Researcher: The target is a DUF4232 domain-containing protein from Pseudofrankia: MTVTACDGGDGSSVEPPVGTSTAGTSEPATPGTGGPTSPTGSASQGSGVGTTRPPTTAPAVPTCAASVLAAAIAGSEGAAGTVYTRITLTNNSSARCTLRGYPGASFADAAGNQLGAPADRTGNAGAAVVLAGGGKAEFTVLIAQTGALPGCDTPAGSTSAANLRVYPPDNTVALLVPMPQGQLACKSPSIHQLRVTSVAASR

The starting nanobody, numbered sequentially along its chain, is: QVQLVESGGGLVRTGGSLRLSCAASGSTSGNLETKWYRQAPGLQREWIATIENPRNTYYASSVEGRFTGSRENEETVYLYLNNLEPEDTAVYYCEVFDFDSFRSYWGQGTQVTVSS

This is the structural model for those sequences.
Amino acid sequence: MTVTACDGGDGSSVEPPVGTSTAGTSEPATPGTGGPTSPTGSASQGSGVGTTRPPTTAPAVPTCAASVLAAAIAGSEGAAGTVYTRITLTNNSSARCTLRGYPGASFADAAGNQLGAPADRTGNAGAAVVLAGGGKAEFTVLIAQTGALPGCDTPAGSTSAANLRVYPPDNTVALLVPMPQGQLACKSPSIHQLRVTSVAASR
Amino acid sequence: QVQLVESGGGLVRTGGSLRLSCAASGSTSGNLETKWYRQAPGLQREWIATIENPRNTYYASSVEGRFTGSRENEETVYLYLNNLEPEDTAVYYCEVFDFDSFRSYWGQGTQVTVSS
């Protein structure tokens, strides 16, 4: 009796070798730690006054907060295996604000739970976009069709996506963009269905 | 308006190599995604490679390990066809998606013929 088990058991959990996860990390603000200690003592004469202060610059235009932005699908274009979806971010406030860099994006179910992996970055980094009140920026979400993705090309590997969750650059609060009926999300968090471009000025 | 020119096709023997190019000219910002396809006689057009900006490349299993794509610059992409077989005989097309105009553009194709 000969029993031979051939097991090519391979973890395809290896992340794609996308070597572009450098730079562009936003840091959340952290509250300071309260710790009052006043050493009484002779004031040390620190580095002094003796250097000219840099000139005061013009006030910086603040980053657009998600709370003043509205996100919407502005159009889509299909190519083999990929749907390119244009998203606009509209400044609904009356004040100017700036967007720079890559939005975050992921699919979500109707309850808002994330489906599958968050989007990877693609394309050239863009310059900052200053939005006046009512102004628009845009970016593209590249959606791989589940039928073209091994592991997502069966009913068990995919599910309906209700929304796209969009995090404007440097924001931790998402905007929800309703997806068309029938949009499928790849369930596996190891399969990278989504990519996003950096924001650019809209026409 | 983007104009595409494929070139580099020709007749080559089995085991030979060719370099195809896809040159996009016009008023582009260089924010492009390039895909390669081929169509053999009597068959449907087949996707074979995607070259993303800046550096990601993807291949169909039928050509993986033999074909290599690279971006020369913002307007020009190459596809290196190595260890060619008669089954690789086809018209090769590039498609460019321009993120700024939000449009796809196609070339007219370049013929590759692999002889025994």
């Amino acid at each position: 009796m000969t029993v031979t088990a051939c097991d090519g058991g391979d973890g395809s959990s290896v992340e794609p070798p996308v070597g572009t996860s450098t730079a562009g990390t936003s840091e959340p603000a952290t509250p300071g730690t309260g710790g009052p200690t006043s050493p009484t003592g002779s004031a040390s004469q620190g580095s002094g006054v003796g250097t000219t202060r840099p000139p005061t610059t013009a006030p910086a235009v603040p980053t657009c907060a998600a709370s003043v932005l509205a996100a919407a699908i502005a159009g889509s274009e299909g190519a083999a295996g990929t749907v390119y979806t244009r998203i606009t971010l509209t400044n609904n406030s009356s004040a100017r604000c700036t967007l720079r860099g890559y939005p975050g994006a992921s699919f979500a179910d109707a309850a808002g739970n994330q489906l599958g992996a968050p989007a990877d970055r693609t394309g050239n980094a863009g310059a900052a976009v200053v939005l006046a009140g009512g102004g628009k920026a845009e970016f593209t979400v590249l959606i791989a069709q589940t039928g073209a993705l091994p592991g997502c090309d069966t009913p068990a590997g995919s599910t309906s996506a209700a929304n796209l969750r969009v995090y404007p650059p440097d924001n931790t609060v998402a905007l929800l963009v309703p997806m068309p009926q029938g949009q499928l999300a790849c369930k596996s968090p190891s399969i990278h269905q989504l990519r996003v471009t950096s924001v650019a000025a809209s026409r | 308006q983007v104009q595409l020119v494929e070139s580099g096709g020709g007749l080559v023997r089995t085991g030979g190599s060719l370099r195809l190019s896809c040159a996009a000219s016009g008023s582009t910002s260089g924010n492009l995604e390039t895909k390669w396809y081929r169509q053999a006689p009597g068959l449907q057009r087949e996707w074979i490679a995607t070259i993303e900006n800046p550096r990601n490349t993807y291949y169909a299993s039928s050509v993986e390990g033999r074909f290599t794509g690279s971006r020369e610059n913002e307007e020009t992409v190459y596809l290196y066809l190595n260890n060619l077989e008669p089954e690789d005989t086809a018209v090769y097309y590039c498609e460019v998606f321009d993120f700024d105009s939000f449009r796809s553009y196609w070339g007219q194709g370049t013929q590759v013929t692999v002889s025994s």

Modeller: Every structure and binding change here is a computed prediction, not an observation.

Researcher: What does G30D do in the nanobody's CDR1?

Modeller: It comes out behind in the prediction. Neither the starting design nor the mutant has a reliable binding pose, so contacts cannot explain why. The starting design remains our template.

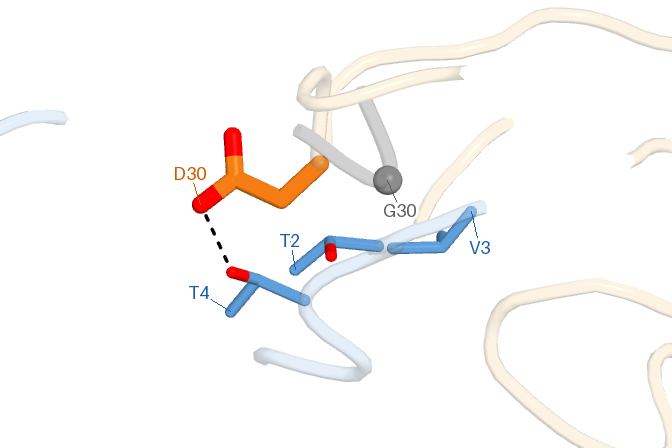
G30D near target T2, V3 and T4, with the old side chain gray, the new one orange and target residues blue. These views use one predicted model apiece and draw its polar contacts as dashes; the discussion ignores those that don't recur across predictions.

Researcher: And F102R, in CDR3?

Modeller: That is predicted to be damaging, so it is dropped. An aromatic ring gives way to a positive charge, but the binding position is still too uncertain to interpret.

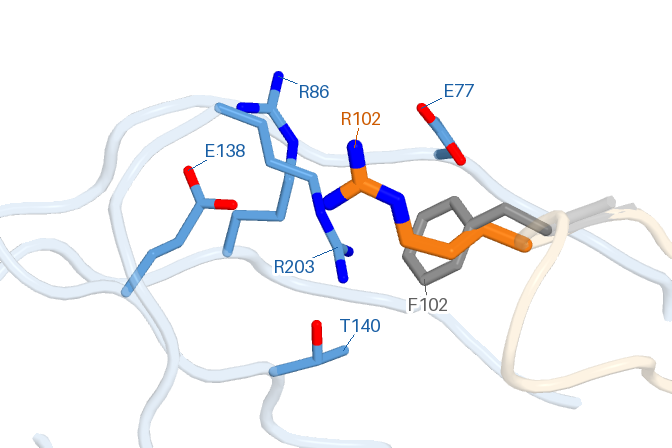
F102R with target E77, R86 and T140.

Researcher: What about N56Y in CDR2?

Modeller: Predicted affinity is about unchanged, and the template stays. The mutant does settle into a pose, with tyrosine lying against target H192 and R195 and hydrogen-bonding to the H192 backbone, yet this brings no clear benefit.

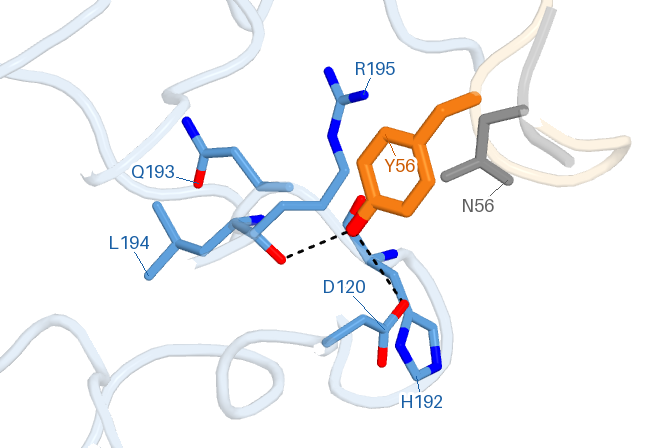
N56Y with target D120, H192 and R195.

Researcher: Suppose CDR3 takes F99L and D100Y together.

Modeller: Predicted affinity increases, making this the template. A defined interface emerges: L99 nestles against target Y84, L142 and T197, and its backbone hydrogen-bonds to T140. Y100 touches target T197 and A200 and hydrogen-bonds to S198 and, through its backbone, R86. Leucine plausibly suits that largely hydrophobic patch, but either change could be responsible.

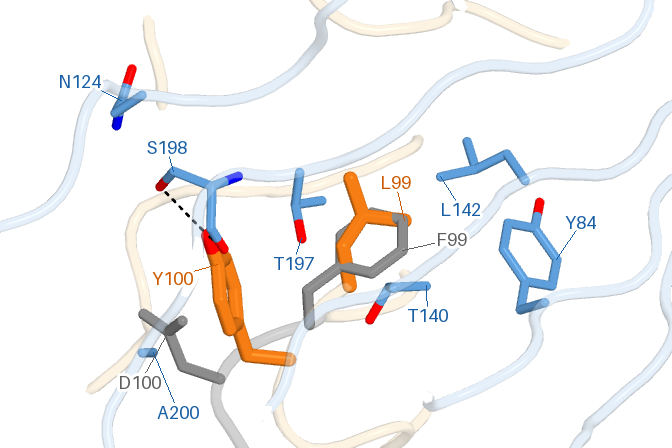
F99L and D100Y with target Y84, L142, T197 and S198.

Researcher: How does F102R fare now, paired with E95D in CDR3?

Modeller: The pair falls far behind in the prediction and is discarded. The template's F102 rests on target S76, E77, Y84, R86 and T140, while E95 makes no lasting contact. The mutant has no dependable pose. Losing the ring is a likely cause, though shortening E95 may contribute.

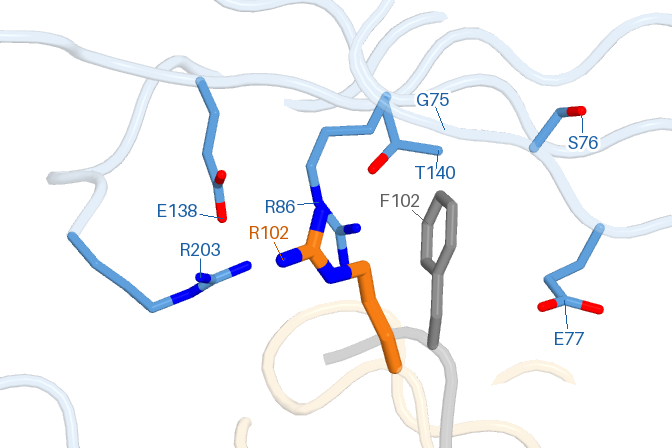
F102R with target S76, E77, R86 and T140.

Researcher: What happens with E33M in CDR1?

Modeller: Predicted affinity decreases sharply, so E33 stays. Glutamate touches and hydrogen-bonds to target Y84, whereas methionine leaves the pose unresolved. This template may rely on a polar partner for that tyrosine.

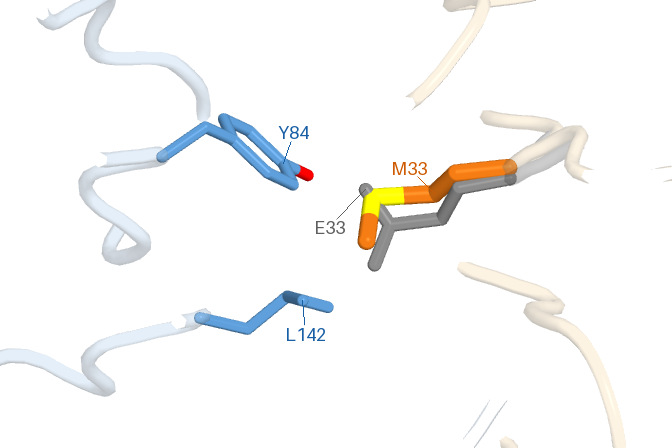
E33M with target Y84 and L142.

Researcher: And S104R, in CDR3?

Modeller: It is predicted to be highly advantageous and joins the template. Serine has no consistent contact, but the longer, positive arginine forms a salt bridge with target E77 and a hydrogen bond to the G78 backbone. As the pose shifts, binder Y37 meets target A80 and binder E52 bonds to T122, while binder N31 leaves G123 and binder K35 loses its bond to Y84.

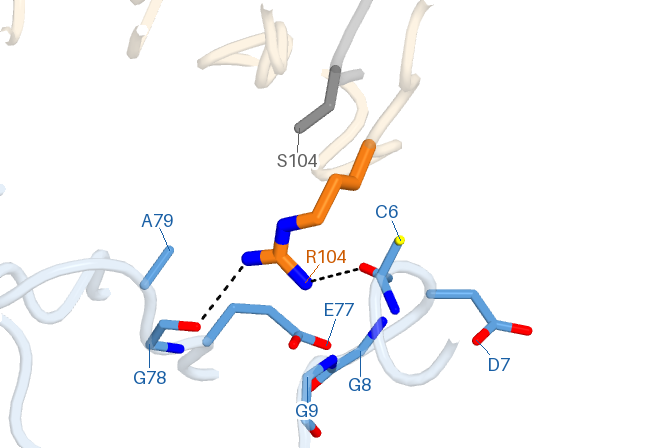
S104R with target E77, G78 and A79.

Researcher: What does N56Y do on this template?

Modeller: Here it comes out ahead in the prediction and is kept. Asparagine only grazes target R121; tyrosine hydrogen-bonds to D120 and lies against D120 and R195. The pose moves, adding target G75 to binder F102's contacts. The other changes may now position the tyrosine more usefully.

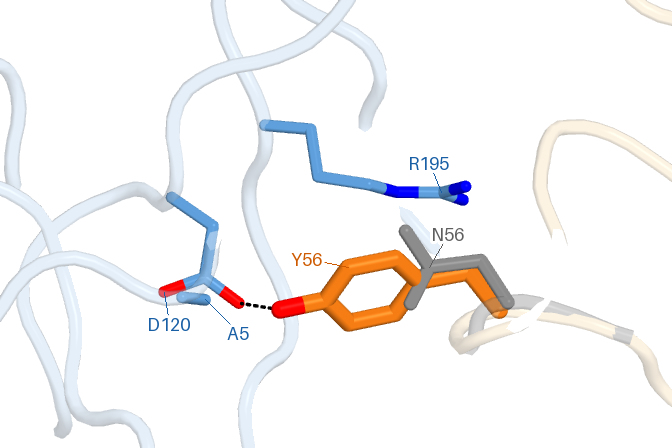
N56Y with target D120 and R195.

Researcher: What if we make F102L?

Modeller: That is predicted to be severely damaging, so F102 stays. Phenylalanine spans target G75 through E77, Y84 through R86, and T140, while leucine reaches only S76 and R86. Binder K35 also trades its bonds to target A80 and T82 for one to Y84. These strands seem to need a broad, flat ring, beyond mere hydrophobicity.

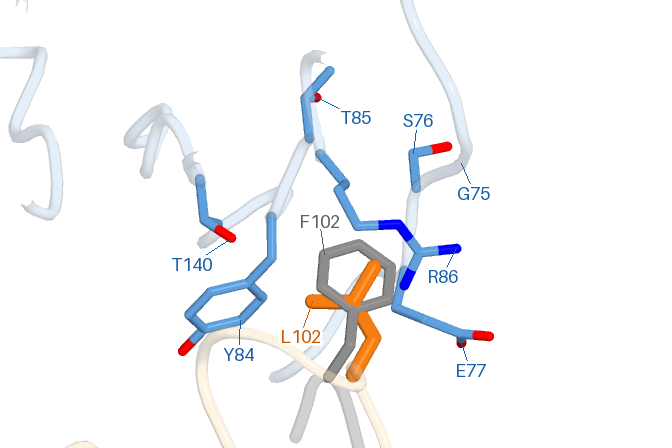
F102L with target S76, Y84, R86 and T140.

Researcher: How about E33S, T57I and S101K, one in each CDR?

Modeller: Together they increase predicted affinity and become the template. S33 keeps the hydrogen bond to target Y84 but gives up the salt bridge with R195. Binder position 57 still has no stable contact, and K101 just brushes target R203. In the adjusted pose, binder E52 touches target L142 and binder N53 bonds to T122. No single change can be credited.

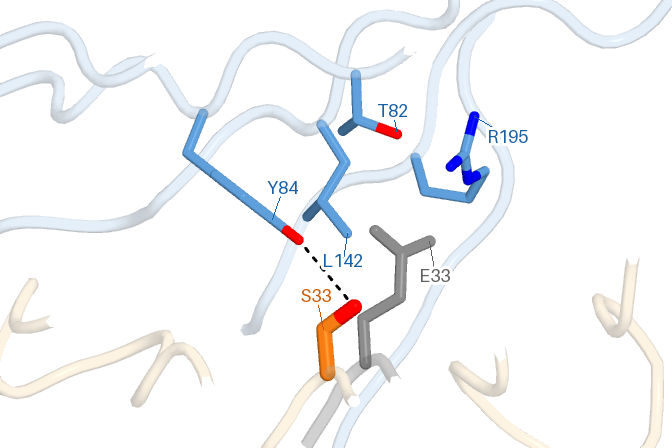
E33S with target Y84, L142 and R195.

Researcher: What if Y100D restores the original aspartate?

Modeller: It is predicted to be tolerated, with no real gain, so the template stays. Tyrosine's contacts with target T197, S198 and A200 disappear, and aspartate makes a backbone hydrogen bond to R86. The ring appears dispensable here.

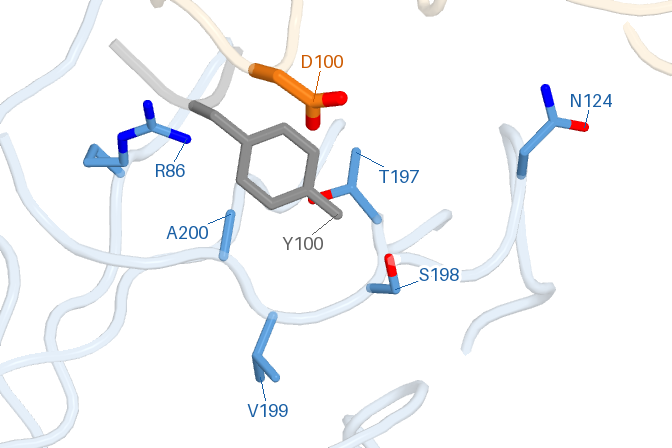
Y100D with target R86, T197, S198 and A200.

Researcher: And Y100D combined with G30D and, in CDR2, P54S?

Modeller: This mutant comes out ahead in the prediction and is carried forward. Binder position 30 still only skims target N124, position 54 has no persistent contact, and D100 scarcely reaches T197. Binder N31 switches from target N124 to hydrogen bonds with T122, while binder S33 leaves Y84. Since Y100D alone is neutral, the other changes probably contribute, perhaps by reshaping the loops.

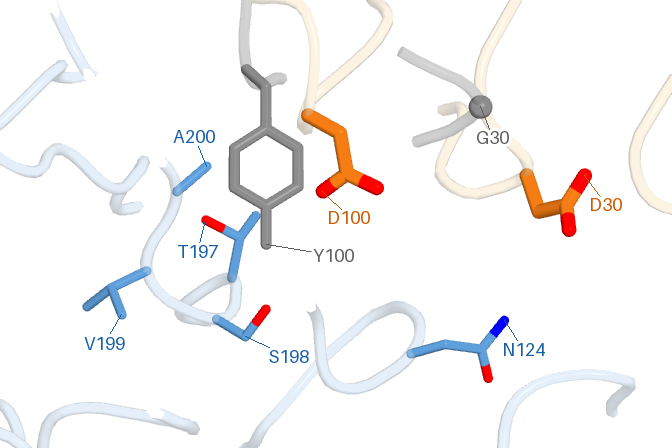
Y100D and G30D with target N124, T197 and S198.

Researcher: What about a larger ring, with Y56W?

Modeller: Predicted affinity decreases, so Y56 is retained. Tryptophan lies against target D120, H192 and R195 but loses the hydrogen bond to D120, suggesting that tyrosine's hydroxyl matters. Binder N31 also slips from target T122 back to N124, although binder S33 regains Y84.

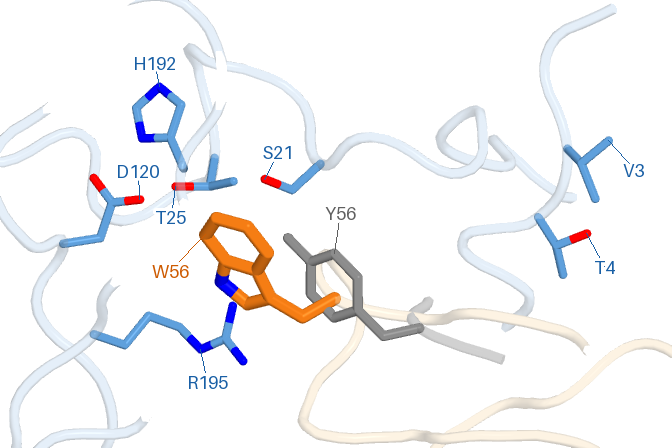
Y56W with target D120, H192 and R195.

Researcher: Consider Y58L and Y59V in CDR2, along with L99F.

Modeller: The combination is predicted to be very damaging and is set aside. In the template, Y58 rests on target L149, Y59 lightly touches M1, T2 and T4, and L99 sits against Y84 and L142. The mutant has no trustworthy pose. Phenylalanine might crowd the leucine's site, but the lost tyrosines could equally be to blame.

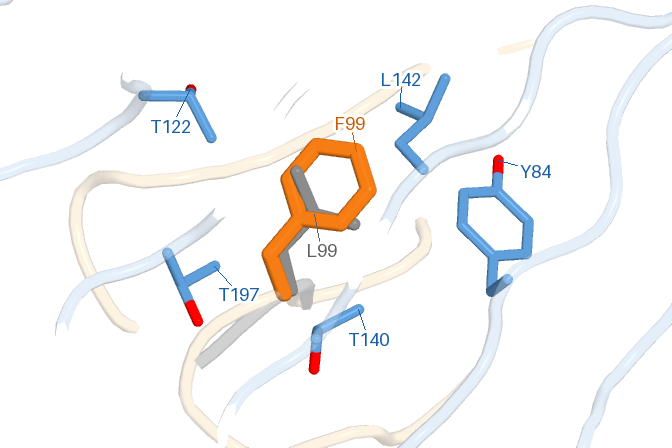
L99F with target Y84, T140 and L142.

Researcher: What does reverting with R104S do?

Modeller: Predicted affinity drops steeply, so R104 stays. Serine replaces neither the salt bridge to target E77 nor the bond to the G78 backbone, and the nanobody binds in a different pose. This supports arginine's role as an anchor.

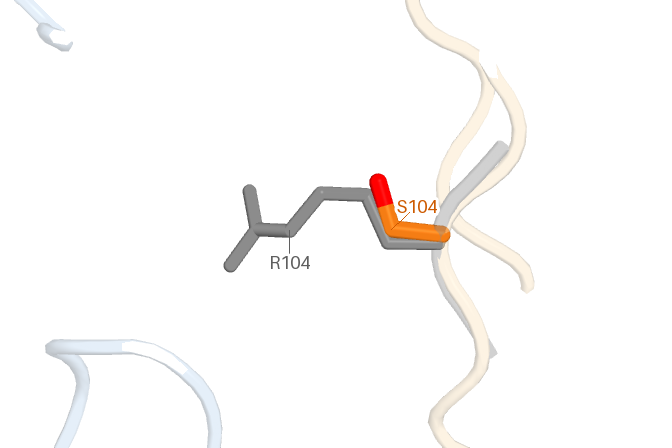
R104S, with no target residue close enough to be drawn.

Researcher: And K35G in CDR1 with F102K?

Modeller: They come out far behind in the prediction, leaving the template as it is. K35 touches target A79 and hydrogen-bonds to T82 and the A80 backbone; glycine hardly reaches A80. K102 retains only target R86 from the ring's wide footprint, and the pose changes. Either loss could explain the result.

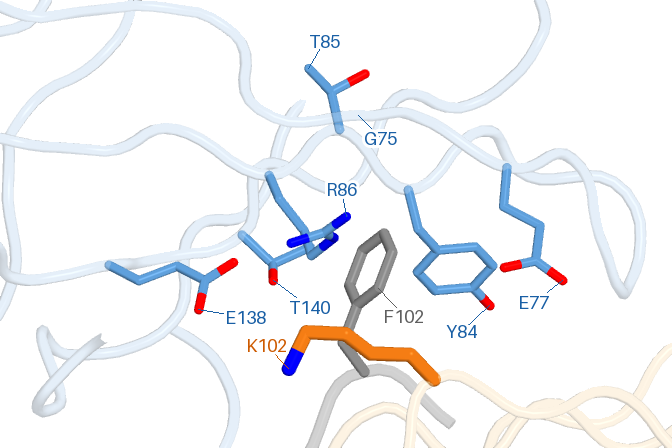
F102K with target E77, Y84, R86 and T140.

Researcher: Which design is best overall?

Modeller: The template carrying G30D, E33S, P54S, N56Y, T57I, F99L, S101K and S104R, which is predicted to bind far better than the start, with a well-defined interface: QVQLVESGGGLVRTGGSLRLSCAASGSTSDNLSTKWYRQAPGLQREWIATIENSRYIYYASSVEGRFTGSRENEETVYLYLNNLEPEDTAVYYCEVFDLDKFRRYWGQGTQVTVSS

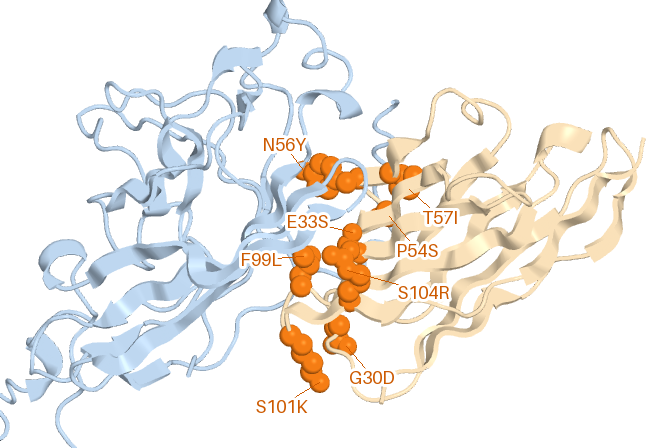
The final complex, with the target pale blue, the binder pale orange and side chains that differ from the start as orange spheres.

Researcher: So what does this target want from a binder?

Modeller: The predictions favor three features most clearly: phenylalanine at binder position 102 across the target strands around S76 and Y84, arginine at 104 pairing with target E77, and tyrosine at 56 bonding to target D120.

Other contacts are less directly tested. Binder L99 and F97 provide hydrophobic contact with target Y84, and binder Y58 with L149. Binder K35 and Y37 donate hydrogen bonds around target A80, binder N31 bonds to T122, and binder E52 pairs with R195. Position 100 accepts either tyrosine or aspartate.

The predictions argue against leucine or a positive charge at 102, serine at 104, tryptophan at 56 and, on the template where it appears, methionine at 33. They also favor retesting a change once the pose is established, since the same side chain can fare differently on another template.